Student: The target is a Roadblock/LC7 domain protein from Thermaceae. Its site spans helices, strands and loops, and the binder is an antibody Fv.

Target: MSRHEELQGVVRSLRQAVPELTGAMVASTDGLSLATDLPEAEAARAAAMAATALGLGKRIAQTSALGGLEEVVVRGREGYLVVYAAGEKGVLAVTAPMGANLGLIHLEARQAASRIAQILG

Starting binder: VH: QVQLVQSGAEVKKPGASVKVSCKGSGYDFEYAVLHWVRQAPGQRLEWIGEILAFRDEAKYNQKFKGRVTLTVDISASTAYMELSSLRSEDTAVYYCARLQLLDFFYVIGIWGQGTLVTVSS VL: DVVMTQSPLSLPVTPGEPASISCRSSQSVVDLFGFNLLNWYLQKPGQSPQLLIYGASNRASGVPDRFSGSGSGTDFTLKISRVEAEDVGVYYCMQSLQLPKTFGQGTKVEIK

Modelled complex:
Amino acid sequence: MSRHEELQGVVRSLRQAVPELTGAMVASTDGLSLATDLPEAEAARAAAMAATALGLGKRIAQTSALGGLEEVVVRGREGYLVVYAAGEKGVLAVTAPMGANLGLIHLEARQAASRIAQILG
Amino acid sequence: QVQLVQSGAEVKKPGASVKVSCKGSGYDFEYAVLHWVRQAPGQRLEWIGEILAFRDEAKYNQKFKGRVTLTVDISASTAYMELSSLRSEDTAVYYCARLQLLDFFYVIGIWGQGTLVTVSS
Amino acid sequence: DVVMTQSPLSLPVTPGEPASISCRSSQSVVDLFGFNLLNWYLQKPGQSPQLLIYGASNRASGVPDRFSGSGSGTDFTLKISRVEAEDVGVYYCMQSLQLPKTFGQGTKVEIK
Repeated sequence: MSRHEELQGVVRSLRQAVPELTGAMVASTDGLSLATDLPEAEAARAAAMAATALGLGKRIAQTSALGGLEEVVVRGREGYLVVYAAGEKGVLAVTAPMGANLGLIHLEARQAASRIAQILG
Repeated sequence: QVQLVQSGAEVKKPGASVKVSCKGSGYDFEYAVLHWVRQAPGQRLEWIGEILAFRDEAKYNQKFKGRVTLTVDISASTAYMELSSLRSEDTAVYYCARLQLLDFFYVIGIWGQGTLVTVSS
Repeated sequence: DVVMTQSPLSLPVTPGEPASISCRSSQSVVDLFGFNLLNWYLQKPGQSPQLLIYGASNRASGVPDRFSGSGSGTDFTLKISRVEAEDVGVYYCMQSLQLPKTFGQGTKVEIK
């Protein structure tokens, strides 16, 4: 099974574990979309935004002495985008509607991010 | 620092094939997207295609489809462009280039030194 | 294919004077999120192209402030506020919204 296929499996399992998610994306830290359930027309831009947000979050955490970055949460009026580091090479981003169970999202997404980190090496 | 070093100049007869190499360093080649662009003498730059190393997946300018094959060797950190059925019109400098993520933009930003391919009888 | 048309094609300039290069695309190069996927490159004599401007108006790292890009949709402009000797070469605009990615004809800037 290719690493692309393994990453697609992680995306599917995460969506099954957290049905209220509206999207999931695995990207490299360089912004390449590696696996996603987003439409192809949106995937490249979403990957770029997730990788950039993570990079900025890491810099903010370092500059502000917050310790290692755990996640970046973007809360809008209509929902959330949450970005997690997946090892040194990967980025996991998920979207969810307003009122979503963030506790469940963090729990399942951190487990998914750990699996992604192992797949990417 | 990111570098792309291409193979040396080649002289070919019409009908032959040429394979140009592009060795990358200073970045994780596995997640790279490599572009190929050529420039005939006195002419504009012309995009040939791109290849995603992670999925070994290429897209081609239709002008070259059927004559060009893009490949990668991840273990050697090297991309290749093979152009077959050469014509005198294929005389050009061939560049490889790496896609970069700058802010939210994917940009062809880092270029190899170019490889002159001369097709003459 | 999206046709990119530059003017002028040849631009002799006196050092210290401004230069302006126009680039027009045959169709919009704005993506679904409103970003202009229009880049500018400089190819100095005997060298590979180098990125100057991305996203119509953002300077690449190390590019002097005298370079600026503007425009949207189908009409774009690169300006050099005060041309220096090191600015000689051929300038290309490039769209990256549609495949194949396409370049303008080039504008040769030279010192007169």

How do they meet?

Tutor: The heavy-chain loops cover a largely nonpolar surface including target L32, L34, A48, M49 and L120, while light-chain CDR-L1 meets target R45. Numbering is sequential along each chain, not an antibody scheme. All structures and outcomes are computed by modelling and comparing interfaces, not measured.

Student: Call the best design so far the baseline. Would heavy-chain Y31K + heavy-chain F104V + light-chain D31N be preferred over it?

Tutor: No, the baseline is predicted to bind better. Heavy-chain Y31 rests against target S28, L34, K89 and L120, heavy-chain F104 covers target M49 and T52, and light-chain D31 forms a salt bridge with target R45. The variant gives up two rings and that negative charge, but cannot be placed reliably, so its contacts are unknown.

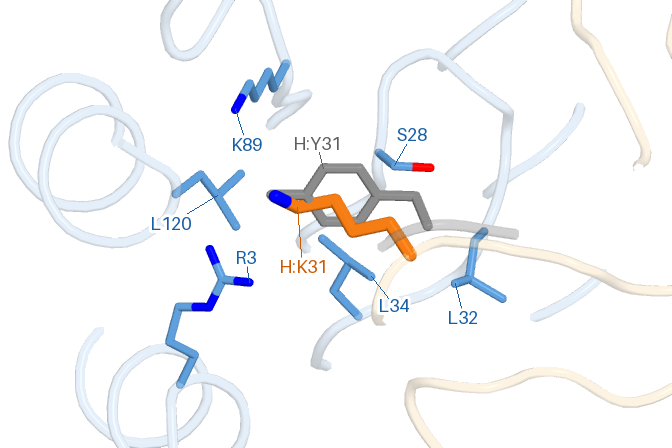
Heavy-chain Y31K near target S28, L34, K89 and L120, with the old side chain gray, the new one orange and target residues blue. Throughout, dashed lines are the polar contacts of just the one model drawn; some don't hold up in repeat predictions, and the text doesn't count them.

Student: Does heavy-chain Y106L undermine what the baseline does well?

Tutor: No, predicted binding improves greatly, and this becomes the baseline. The CDR-H3 tyrosine touches target G31, A44 and A48, hydrogen-bonding to the backbone of the first two. Leucine touches only G31, but contacts appear elsewhere: heavy-chain K59 pairs with target E40, heavy-chain F105 meets target R45, and light-chain F33 meets target E42. A smaller side chain may let the surrounding loops settle better.

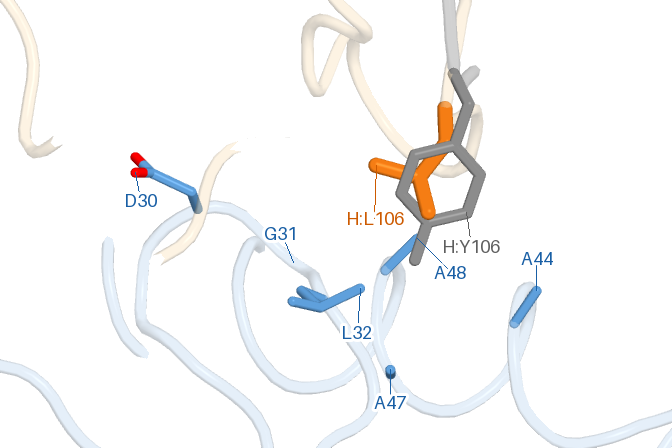
Heavy-chain Y106L near target G31, A44 and A48.

Student: I'm deciding whether to order heavy-chain L101W. Does it bind better or worse?

Tutor: Far worse, by prediction. This CDR-H3 leucine fits against target D30, A48 and A51. Tryptophan is probably too bulky there, though the variant yields no dependable binding arrangement to inspect.

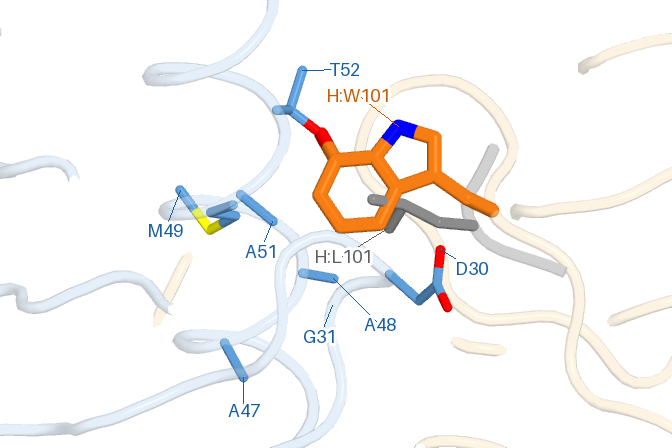
Heavy-chain L101W near target D30, A48 and A51.

Student: What does heavy-chain Y31R do to complex formation?

Tutor: It is predicted to disfavor it. In CDR-H1, arginine keeps the tyrosine's contact with target K89 but loses S28, L34 and L120. Lost nonpolar packing and a positive charge beside lysine plausibly outweigh the contacts gained elsewhere.

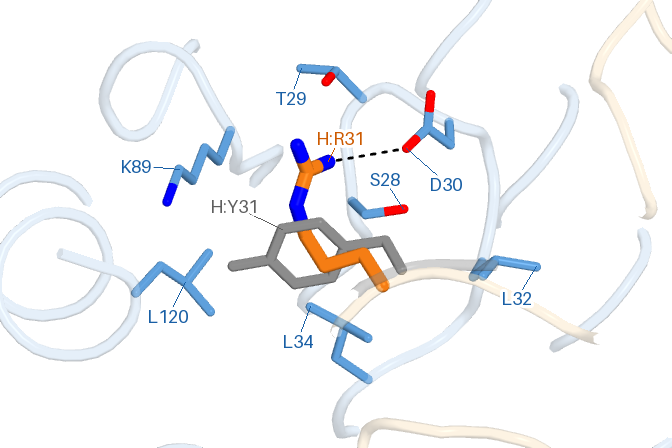
Heavy-chain Y31R near target S28, L34, K89 and L120.

Student: Should heavy-chain Y31P be considered a gain-of-binding variant?

Tutor: No, it is expected to lose binding. Of the tyrosine's target partners, proline reaches only S28. Like arginine, it leaves L34 and L120 behind, suggesting that this patch suits a broad ring.

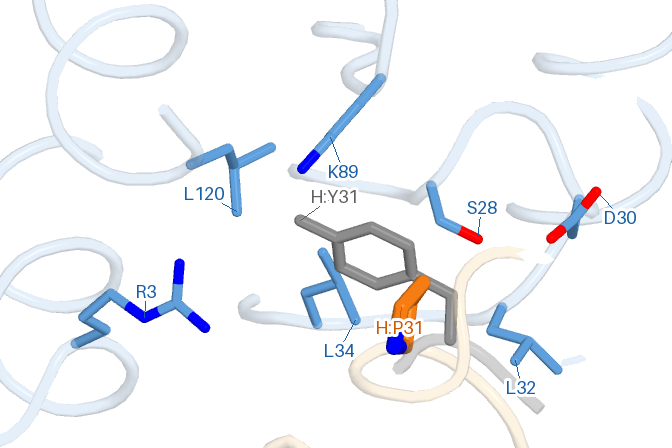
Heavy-chain Y31P near target S28, L34 and L120.

Student: Is binding diminished with light-chain D31P?

Tutor: Yes, predicted binding is diminished. Proline still touches target R45 but cannot replace aspartate's salt bridge. Heavy-chain F104 also loses its backbone hydrogen bond to R45, and heavy-chain F105 its contact there, so the charge pair may hold that arginine in position for its other partners.

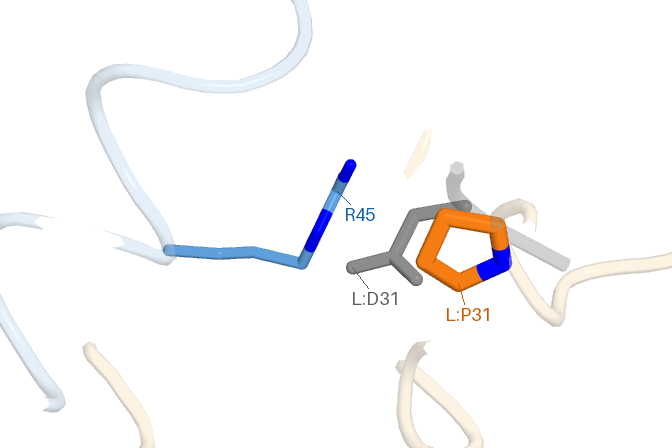
Light-chain D31P beside target R45.

Student: Would heavy-chain Y31F + R55Y be preferred over the baseline?

Tutor: Yes, it is predicted to bind better, and both replacements carry forward. Heavy-chain F31 keeps the tyrosine's packing partners without the hydroxyl. In CDR-H2, R55 touches only target H4, whereas Y55 adds target L34 and hydrogen bonds to the backbone of S33 and L34. Target K89 also switches its salt bridge from heavy-chain D28 to E30. Fuller coverage of L34 may help, but this step does not separate the two replacements.

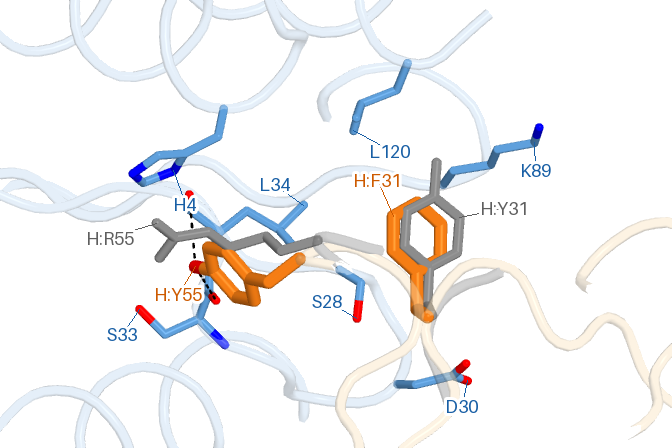
Heavy-chain Y31F + R55Y near target H4, S33, L34 and K89.

Student: Does heavy-chain F104P + L106N undermine the baseline?

Tutor: Yes, predicted binding falls sharply. In the baseline, heavy-chain F104 lies on target M49 and T52 with a backbone hydrogen bond to R45, and heavy-chain L106 touches target G31. The variant's placement is uncertain. Proline removes the ring and constrains the loop, while asparagine makes a nonpolar contact polar; either could hurt.

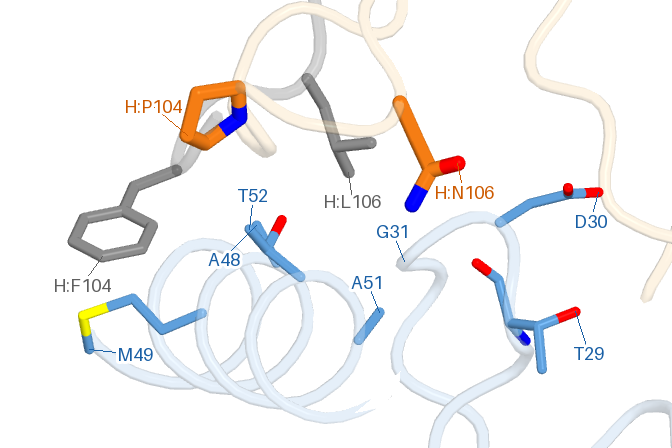
Heavy-chain F104P + L106N laid onto the baseline's pose, near target G31, M49 and T52.

Student: If I order heavy-chain F54Y + F104I, should I expect better or worse binding?

Tutor: Worse; modelled binding drops. In CDR-H2, F54 contacts target R3, H4, L34 and L120, while tyrosine keeps only L34 and adds L7. Heavy-chain I104 retains the phenylalanine's partners and backbone hydrogen bond. The added hydroxyl may displace the ring at 54, but losing the ring at 104 could also matter.

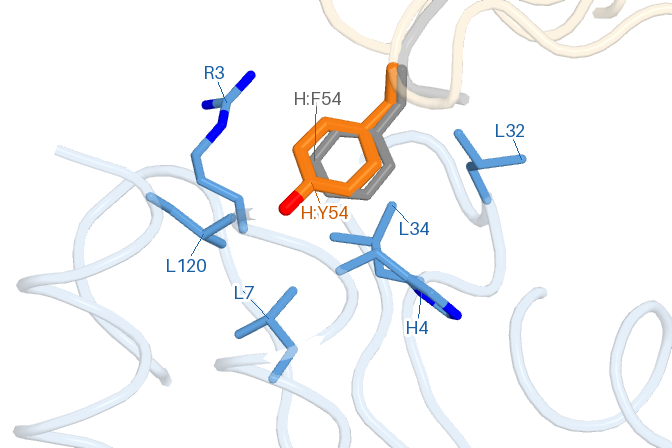
Heavy-chain F54Y near target R3, H4, L7, L34 and L120.

Student: How does heavy-chain F54T + F105T affect complex formation?

Tutor: It is predicted to be strongly disfavored. Heavy-chain T54 reaches only target L34, giving up R3, H4 and L120. Heavy-chain T105 trades ring packing against target R45 for a hydrogen bond, which apparently cannot make up for two missing aromatic surfaces.

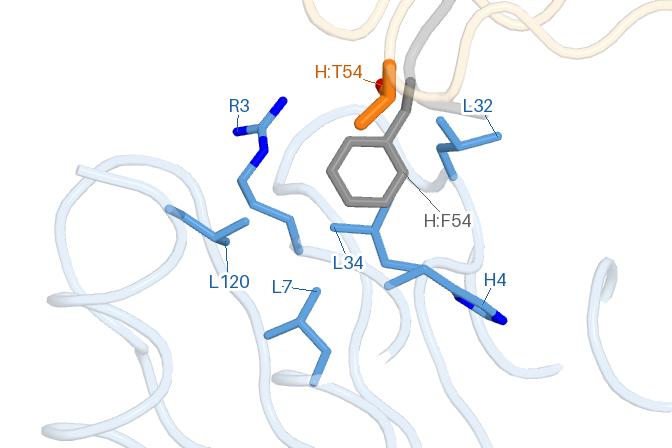
Heavy-chain F54T near target R3, H4, L34 and L120.

Student: Is heavy-chain Y55F + heavy-chain D103L + light-chain L32V a gain-of-binding variant?

Tutor: Yes, it gains predicted binding and becomes the baseline. Heavy-chain F55 stays against target H4 and L34 without the tyrosine's hydrogen bonds, so those seem dispensable. Heavy-chain L103 sheds a charge and keeps the backbone hydrogen bond to target T52. Light-chain V32 retains target A41 and adds E42. Heavy-chain V33 and L101 also pick up target L32 and G31, respectively. The fit may be closer overall, though no single replacement can take the credit.

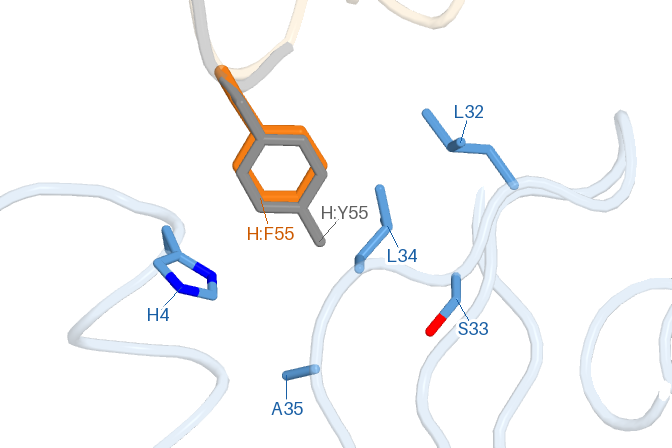
Heavy-chain Y55F near target H4, S33 and L34.

Student: Is binding diminished with heavy-chain F54A + heavy-chain F55D + light-chain F35D?

Tutor: Yes, greatly diminished in the prediction. Both heavy-chain rings cover target H4 and L34, and neither replacement keeps a consistent hold on the target. Light-chain D35 stays against target R45 and adds a salt bridge, but that seems too little to offset the lost CDR-H2 packing.

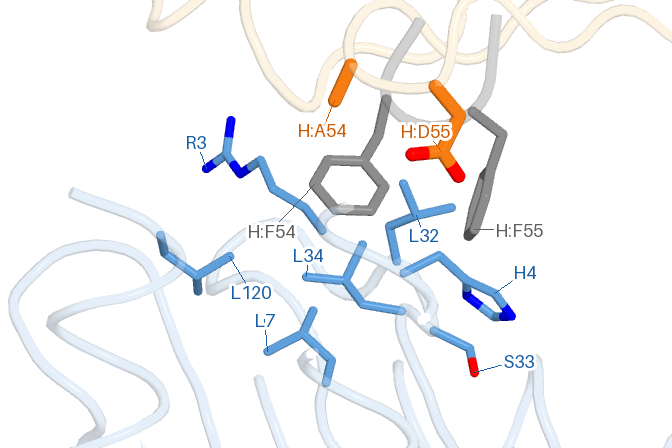
Heavy-chain F54A + F55D near target H4, L34 and L120.

Student: Would heavy-chain F55R + heavy-chain L101F + light-chain F33L be preferred?

Tutor: No, the baseline is predicted to bind far better. The variant removes the rings that meet target H4 and L34 on one side and E42 and R45 on the other. It also enlarges heavy-chain 101 beside target G31, A48 and A51. Crowding would fit the tryptophan result, but without a trustworthy modelled complex the cause stays open.

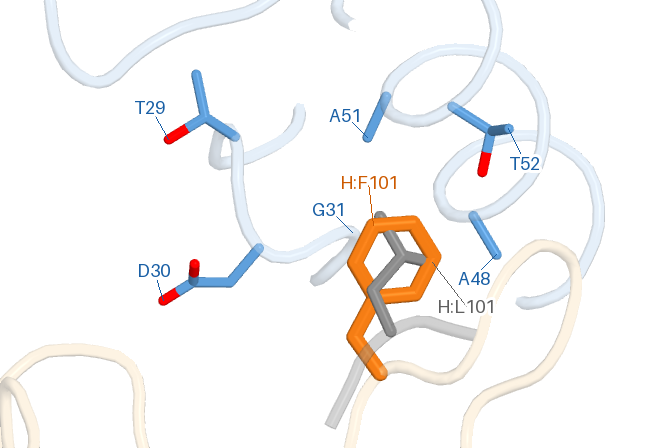
Heavy-chain L101F near target D30, G31, A48 and A51.

Student: Does heavy-chain F55K + heavy-chain L101G + light-chain V32L undermine the baseline?

Tutor: Yes, it is expected to weaken binding severely, and no clear docking position emerges. Lysine puts a charge where a ring meets target H4 and L34, while glycine removes the side chain that reaches target A48 and A51. Either could be costly. The light-chain replacement restores the earlier leucine near target A41, and its share is unknown.

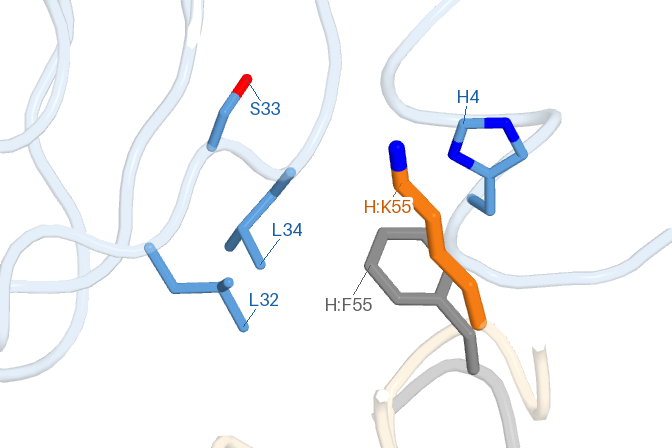
Heavy-chain F55K near target H4 and L34.

Student: Suppose I order heavy-chain F55I + F104V + L106I. Better or worse?

Tutor: Much worse; computed binding drops steeply. Heavy-chain I55 keeps target H4 but loses L34, and heavy-chain V104 keeps target M49 but loses T52. Heavy-chain I106 adds target L32 and A48, while heavy-chain L101 loses target A51. All three replacements are nonpolar, so shape and reach probably matter as well as hydrophobicity.

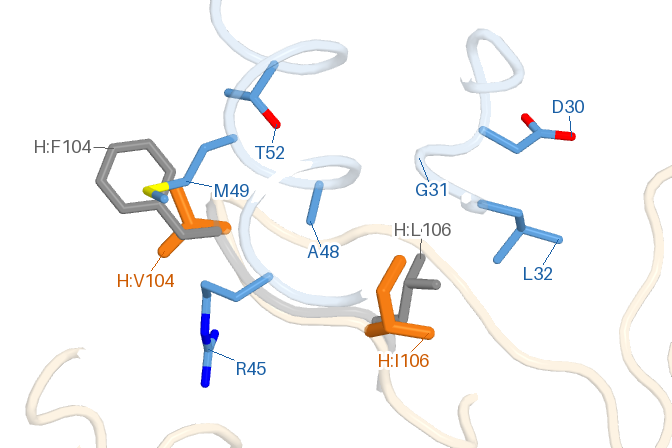
Heavy-chain F104V + L106I near target G31, L32, A48, M49 and T52.

Student: Which design comes out best overall?

Tutor: The one carrying heavy-chain Y31F + R55F + D103L + Y106L and light-chain L32V. It is predicted to bind far better than the start, with a confidently modelled interface.

Final binder: VH: QVQLVQSGAEVKKPGASVKVSCKGSGYDFEFAVLHWVRQAPGQRLEWIGEILAFFDEAKYNQKFKGRVTLTVDISASTAYMELSSLRSEDTAVYYCARLQLLLFFLVIGIWGQGTLVTVSS VL: DVVMTQSPLSLPVTPGEPASISCRSSQSVVDVFGFNLLNWYLQKPGQSPQLLIYGASNRASGVPDRFSGSGSGTDFTLKISRVEAEDVGVYYCMQSLQLPKTFGQGTKVEIK

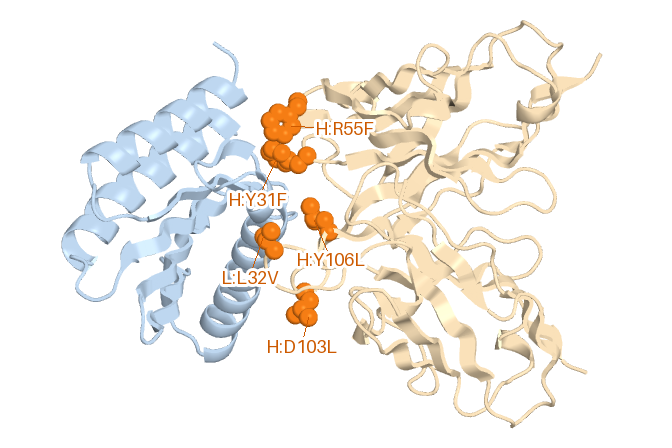
The whole final complex, with the target pale blue, the binder pale orange and side chains that differ from the start as orange spheres.

Student: What does this target want from a binder?

Tutor: The predictions favor aromatic rings at heavy-chain 31, 54 and 55, all phenylalanine in the best design, covering target L34 and nearby H4 and L120. In CDR-H3, they favor leucines at 101 and 106 near target G31, and phenylalanine at 104 over target M49 and T52. Around target R45, they favor the negative charge of light-chain D31, accompanied by light-chain F33 and F35.

They argue against tryptophan at heavy-chain 101, tyrosine at heavy-chain 106, arginine or proline at heavy-chain 31, and proline at light-chain 31. Small or charged replacements for the other interface rings also look unfavorable, though that evidence comes from combined replacements. An extra hydrogen bond or salt bridge is not expected to rescue a design that gives up well-fitted packing.